# Substitutions in a minibinder against a Rhizobium/Agrobacterium histidine kinase

The site on this histidine kinase poses a mixed chemical problem. Its strands offer backbone groups that need hydrogen-bond partners, while nonpolar side chains on those strands and an adjoining helix lie among charged ones. The starting design, a 67-residue minibinder, meets it with one strand and two helices.

Target sequence: MDEHIAERLAAIVESSFDAIISKDLSGTIVSWNKAAERMFGYAATEVVGKPIYLLIPDDKREAEADILRRLKLGERIEPFQTTRRHQDGRIVPISITISPIKSRTGTLVGASSGTSRRHAKAIAGSAF

Starting binder: MKKFNESKPPYYLIARQGNARDKEQLKKYWKARIKEFEELLKNNDLEEDTRDMLEVLIEMYKEFLRQ

All structures and effects on binding here come from a prediction model, not from laboratory measurement. Each candidate is built on and compared with the template, the best design so far. Substitutions and positions refer to the binder; names such as L9 refer to the target unless marked as the binder's.

## Q to N at position 17, E to D at 36, L to R at 40, L to F at 46

The binder's loop residue Q17 touches M39 and V92. Its E36, L40 and L46 line the target helix, together covering I5, R8, L9 and I12. Relative to the template, predicted binding deteriorates sharply. No reliable complex emerges. Arginine beside R8 and nonpolar neighbors may be unfavorable, but its effect is not isolated.

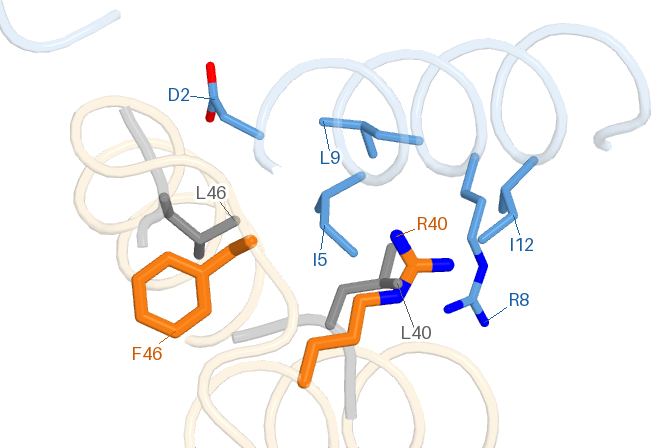
L to R at position 40 and L to F at 46, overlaid on the template's pose near I5, R8 and L9, with old side chains gray, new ones orange and target residues blue. The close-ups each come from a single predicted structure, whose polar contacts are dashed; the description keeps to bonds found in a majority of the models.

## F to L at position 4, P to S at 10, L to M at 54

The binder's F4 has no steady contact, its P10 touches K23, D24 and L25 just before the strand, and its helical L54 meets L9. The candidate roughly matches the template in predicted binding and is not kept. Serine adds hydrogen bonds to the K23 and V109 backbones, and methionine still reaches L9. Contacts lost by the binder's Y11 may offset these gains.

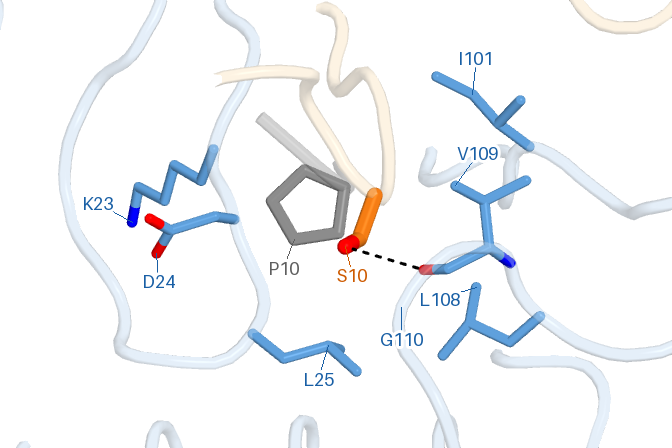
P to S at position 10, beside K23, D24, L25 and V109.

## Y to Q at position 12, L to R at 46, E to K at 47

The binder's Y12 pairs with the S99 backbone and touches S22 and I101. In the loop between its helices, L46 meets I5 and E47 has no regular partner. The expected effect on affinity is strongly detrimental. The model cannot place the binder with certainty; polar replacements at two packing positions may be responsible.

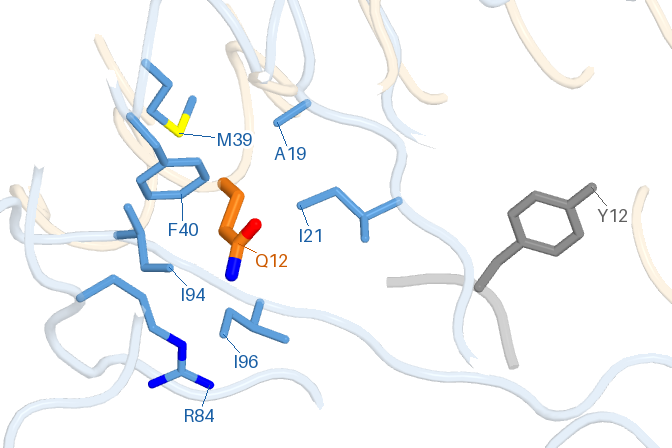
Y to Q at position 12, overlaid on the template's pose, with I21, M39, F40 and I94 drawn.

## M to F at position 1, I to T at 14, E to Q at 63

The binder's M1 makes no lasting contact, its strand residue I14 lies against D18 and T97, and its helical E63 forms a salt bridge with R76. Per the model, binding moves downward. With no dependable structure, the cause remains open, though threonine offers less nonpolar surface and glutamine lacks the charge.

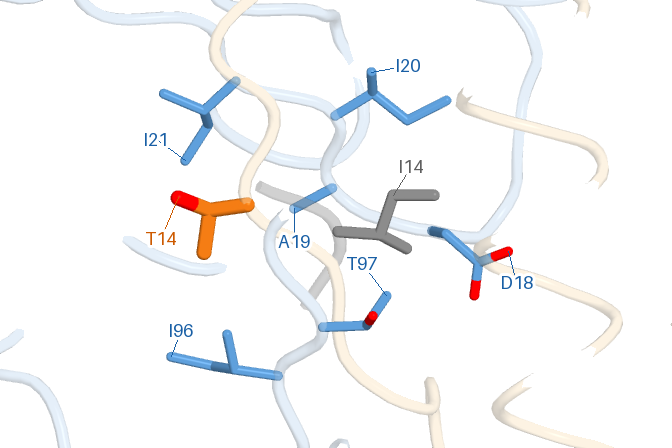
I to T at position 14, overlaid on the template's pose near D18, I20 and T97.

## F to H at position 37, L to F at 40, D to E at 45

On the binder's first helix, F37 covers L9 and I12, and L40 covers I5, R8 and L9. Its loop residue D45 grazes D2. Together, these substitutions are a large predicted setback. The binding mode is uncertain; a polar histidine and a bulkier neighbor may fit the nonpolar helix face poorly.

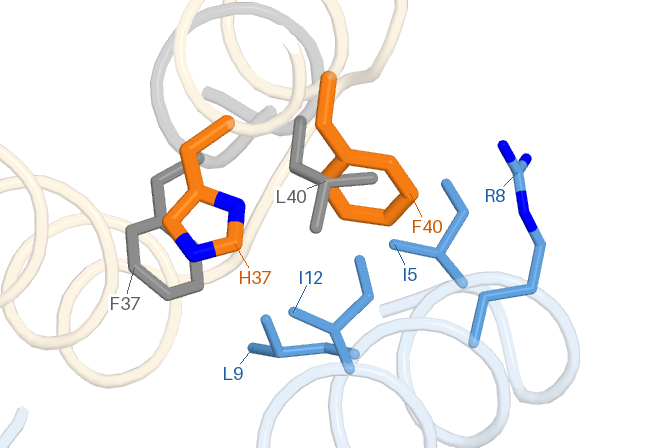
F to H at position 37 and L to F at 40, near I5, R8, L9 and I12.

## A to L at position 15, L to A at 46, D to N at 52, E to M at 63

The binder's strand residue A15 pairs with the A19 backbone and touches I94. Its L46 meets I5, its D52 meets K102, and its E63 contacts R76 and P79. Predicted binding improves, and this candidate becomes the template.

Leucine now reaches A19, I21, F40, I94 and I96. Alanine retains I5, asparagine only brushes K102, and methionine keeps P79 without the salt bridge. Filling a hydrophobic pocket is a plausible source of the gain, although no substitution is isolated.

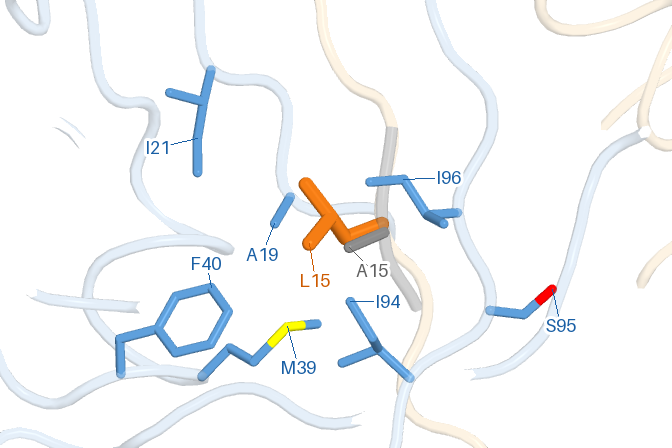
A to L at position 15, among A19, I21, F40, I94 and I96.

## Y to G at position 12

In the template, the binder's Y12 rests on S22 and hydrogen-bonds to S99. The candidate underperforms the template by a wide predicted margin, and its placement is unreliable. Glycine removes the packing surface and loosens the backbone, which probably undermines strand pairing.

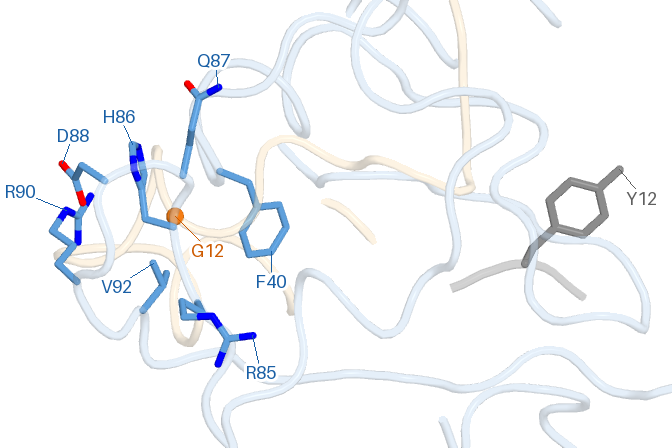
Y to G at position 12, overlaid on the template's pose, with F40, R85, H86 and V92 drawn.

## R to V at position 16

The binder's R16 ends the strand, and its only steady contact is a backbone hydrogen bond with S95. The expected effect on affinity is strongly beneficial, and the substitution is carried forward.

The pose shifts, with the strand sliding by one residue. Valine pairs with A19 and sits against M39, I94 and I96, where position 15 used to lie. The binder's Y12 now faces L25 and L71, its I14 faces I21 and I98, and its L15 faces I20 and T97. Valine favors strands and can be buried where arginine's charge would be costly, which likely permits this register.

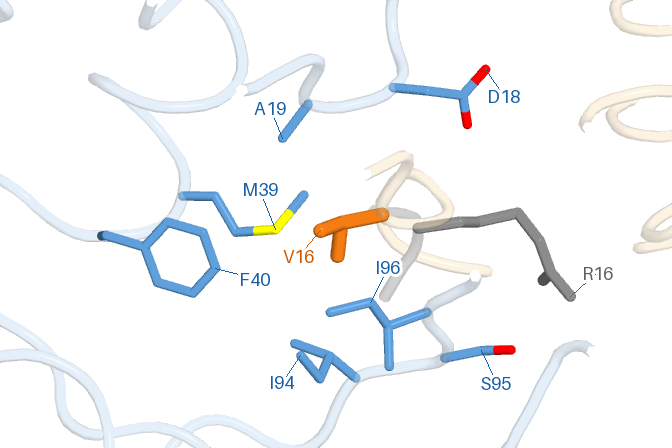
R to V at position 16, near A19, M39, I94 and I96.

## Y to K at position 11, Y to F at 12, L to P at 15

Along the binder's strand, Y11 touches D24, V30 and I101, Y12 touches L25, L71 and P100, and L15 pairs with the T97 backbone. Per the model, binding moves steeply downward. No trustworthy complex forms. Proline is the leading suspect because it lacks the amide hydrogen needed for pairing.

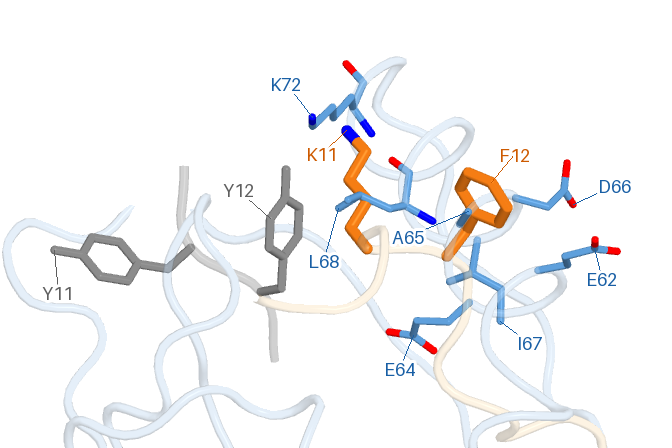
Y to K at position 11 and Y to F at 12, overlaid on the template's pose, with A65, L68 and K72 drawn.

## E to R at position 6, Y to H at 12, L to F at 13, L to S at 57

The binder's E6 has no steady partner. Its Y12 lies on L25 and L71, its L13 on I101 and L108, and its helical L57 on I20. This set is a major predicted setback. The model settles on no clear arrangement; histidine and serine may both weaken hydrophobic packing.

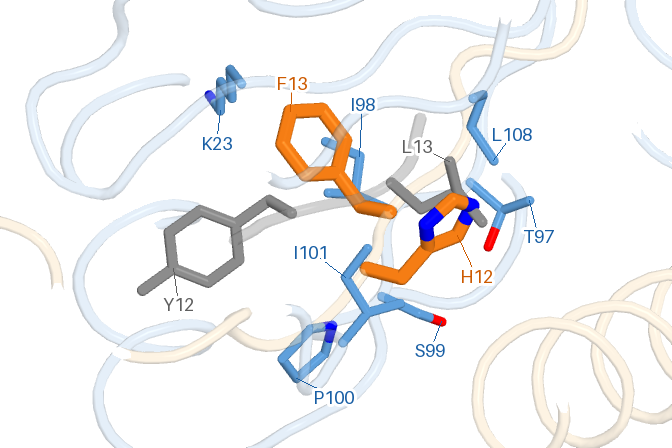
Y to H at position 12 and L to F at 13, overlaid on the template's pose near K23, P100, I101 and L108.

## E to F at position 6, L to N at 15, Y to H at 29, Q to I at 67

The binder's E6 is unengaged, its L15 contacts I20 and T97, its helical Y29 hydrogen-bonds to S16 and F17, and its terminal Q67 touches P79. Predicted binding deteriorates greatly.

The pose shifts. Phenylalanine finds L9, but asparagine only skims the target strands, histidine touches F17 without the hydrogen bonds, and isoleucine loses P79. Weaker strand anchoring probably contributes.

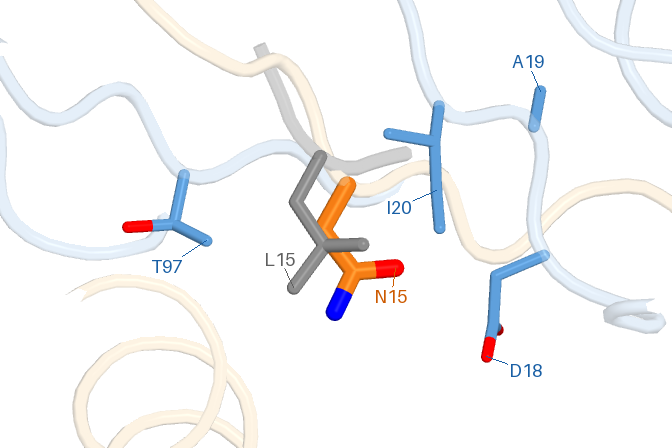
L to N at position 15, near D18, A19, I20 and T97.

## V to A at position 56

The binder's V56, on its second helix, touches I101. The candidate about matches the template in predicted binding and is set aside. Alanine makes only glancing contact, while the binder's M53 picks up I101, perhaps compensating.

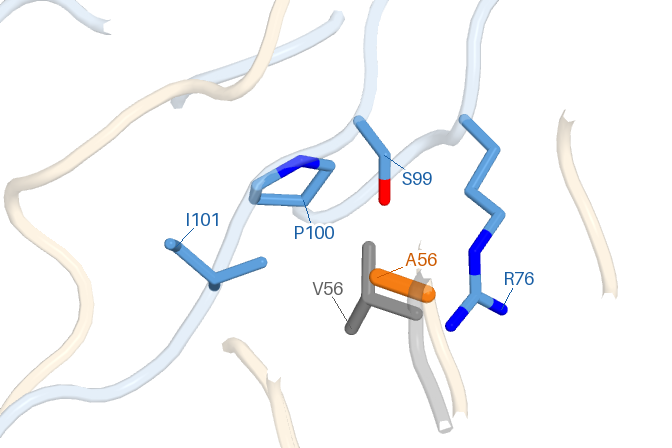
V to A at position 56, near R76, S99 and I101.

## I to L at position 14, E to R at 47, F to S at 64

The binder's I14 contacts I21, K23, I96 and I98, its E47 meets D2, and its helical F64 covers P79 and S95 to T97. Essentially no effect on affinity is expected, and the template stands.

Leucine preserves the strand contacts. Arginine gains a salt bridge with D2 but approaches the like-charged R104, and serine gives up most of the ring's packing. These effects may cancel, or each may be small.

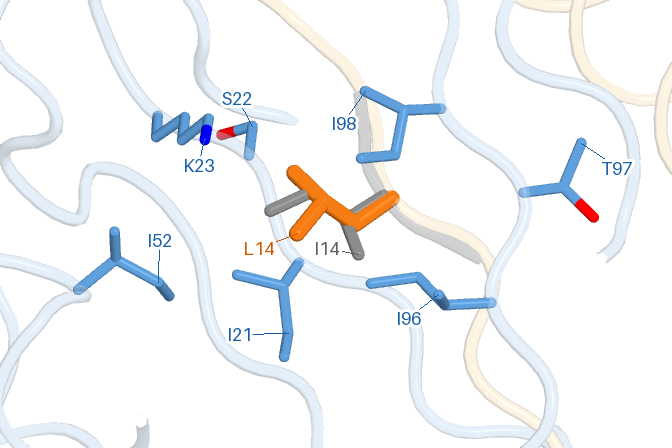
I to L at position 14, among I21, K23, I96 and I98.

## K to E at position 8, L to F at 40, E to M at 48, L to Q at 54

The binder's K8 and E48 lack steady contacts, while its L40 touches I5, R8 and L9 and its L54 touches L9. Per the model, binding moves far downward.

Positions 40 and 54 keep their partners, glutamate grazes K72, and methionine finds none. The binder's F37 loses L9 and its L15 loses I20. Crowding or buried polarity is possible, but the contacts do not explain so large a drop.

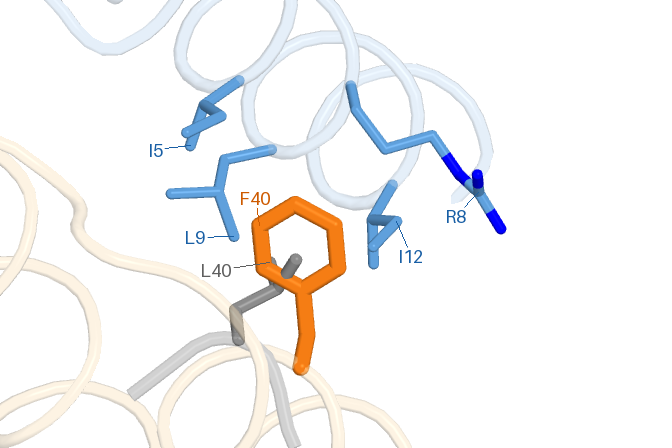
L to F at position 40, against I5, R8 and L9.

## K to G at position 8, I to V at 14, L to A at 15, F to M at 64

The binder's K8 is unengaged, its I14 lies on I21, I96 and I98, its L15 on I20 and T97, and its F64 on P79 and S95 to T97. The combination is a predicted setback.

Positions 14 and 15 keep their backbone bonds but lose their packing, methionine retains only T97, and glycine contacts nothing. Shrinking several interface side chains at once probably leaves too little buried surface.

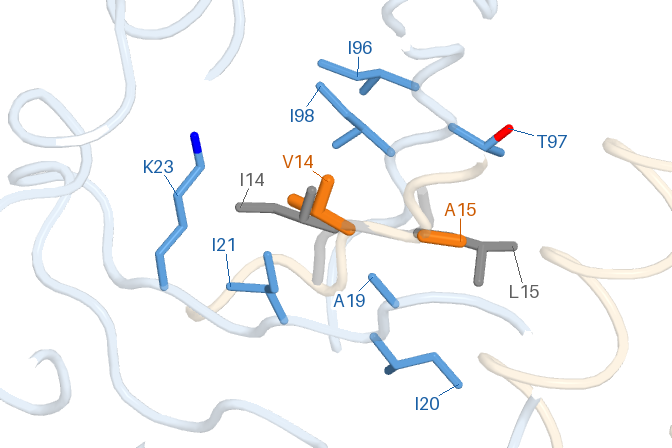
I to V at position 14 and L to A at 15, near I20, I21, I96 and T97.

## Y to N at position 11, Y to F at 12, I to V at 14

The binder's Y11 touches D24, V30 and the loop from I101 to G106. Its Y12 covers K23 to L25, L71 and P100, and its I14 lies between I21 and I98. Predicted binding improves, and the candidate becomes the template.

Asparagine keeps the backbone bond to I101 and adds hydrogen bonds with the K23 and L25 backbones. Phenylalanine extends to L68 and K72, a largely nonpolar surface that may suit a ring without a hydroxyl. Valine keeps isoleucine's contacts here, suggesting that its earlier loss of packing depended on accompanying changes. The credit cannot be divided among the three.

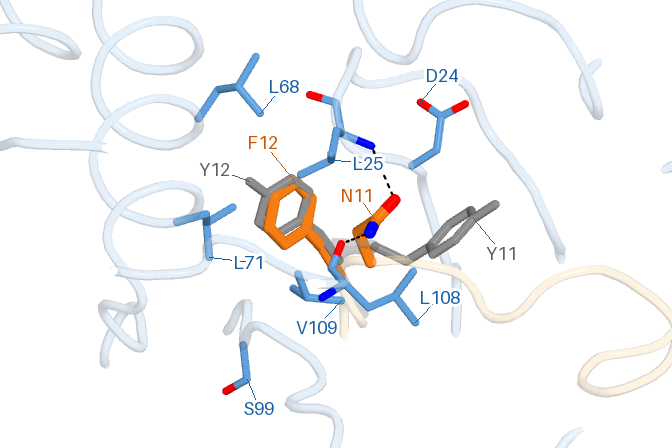
Y to N at position 11 and Y to F at 12, near D24, L25, L68 and L71.

## What the target wants

This last template is the best design overall, with a confidently modelled interface and far better predicted binding than the start.

Final binder: MKKFNESKPPNFLVLVQGNARDKEQLKKYWKARIKEFEELLKNNDAEEDTRNMLEVLIEMYKMFLRQ

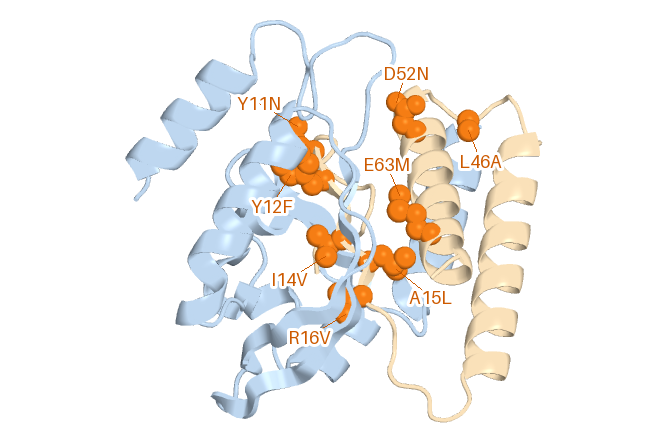
The whole final complex, with the target pale blue, the binder pale orange and side chains that differ from the start as orange spheres.

The predictions favor a binder strand, positions 11 to 17, paired with target backbone on both sides. Valine at 16, facing M39, F40, I94 and I96, has the clearest support, since it alone yields a large predicted gain. The favored strand also carries asparagine at 11 for hydrogen bonding, an aromatic ring at 12 against L25 and L71, leucine at 13 and 15, and a branched aliphatic residue at 14.

Around the strand, the model retains the binder's F37, L40 and L54 against the target's I5, L9 and I12 face, and the binder's Y29 hydrogen-bonded to S16 and F17. Position 56 tolerates alanine, and the salt bridge from position 63 appears dispensable.

The predictions disfavor glycine at 12 and arginine at 16. Less certainly, because these appear only in combinations, they also disfavor proline within the strand, polar residues at 12, 14 or 15, phenylalanine or arginine at 40, and shrinking neighboring strand side chains together.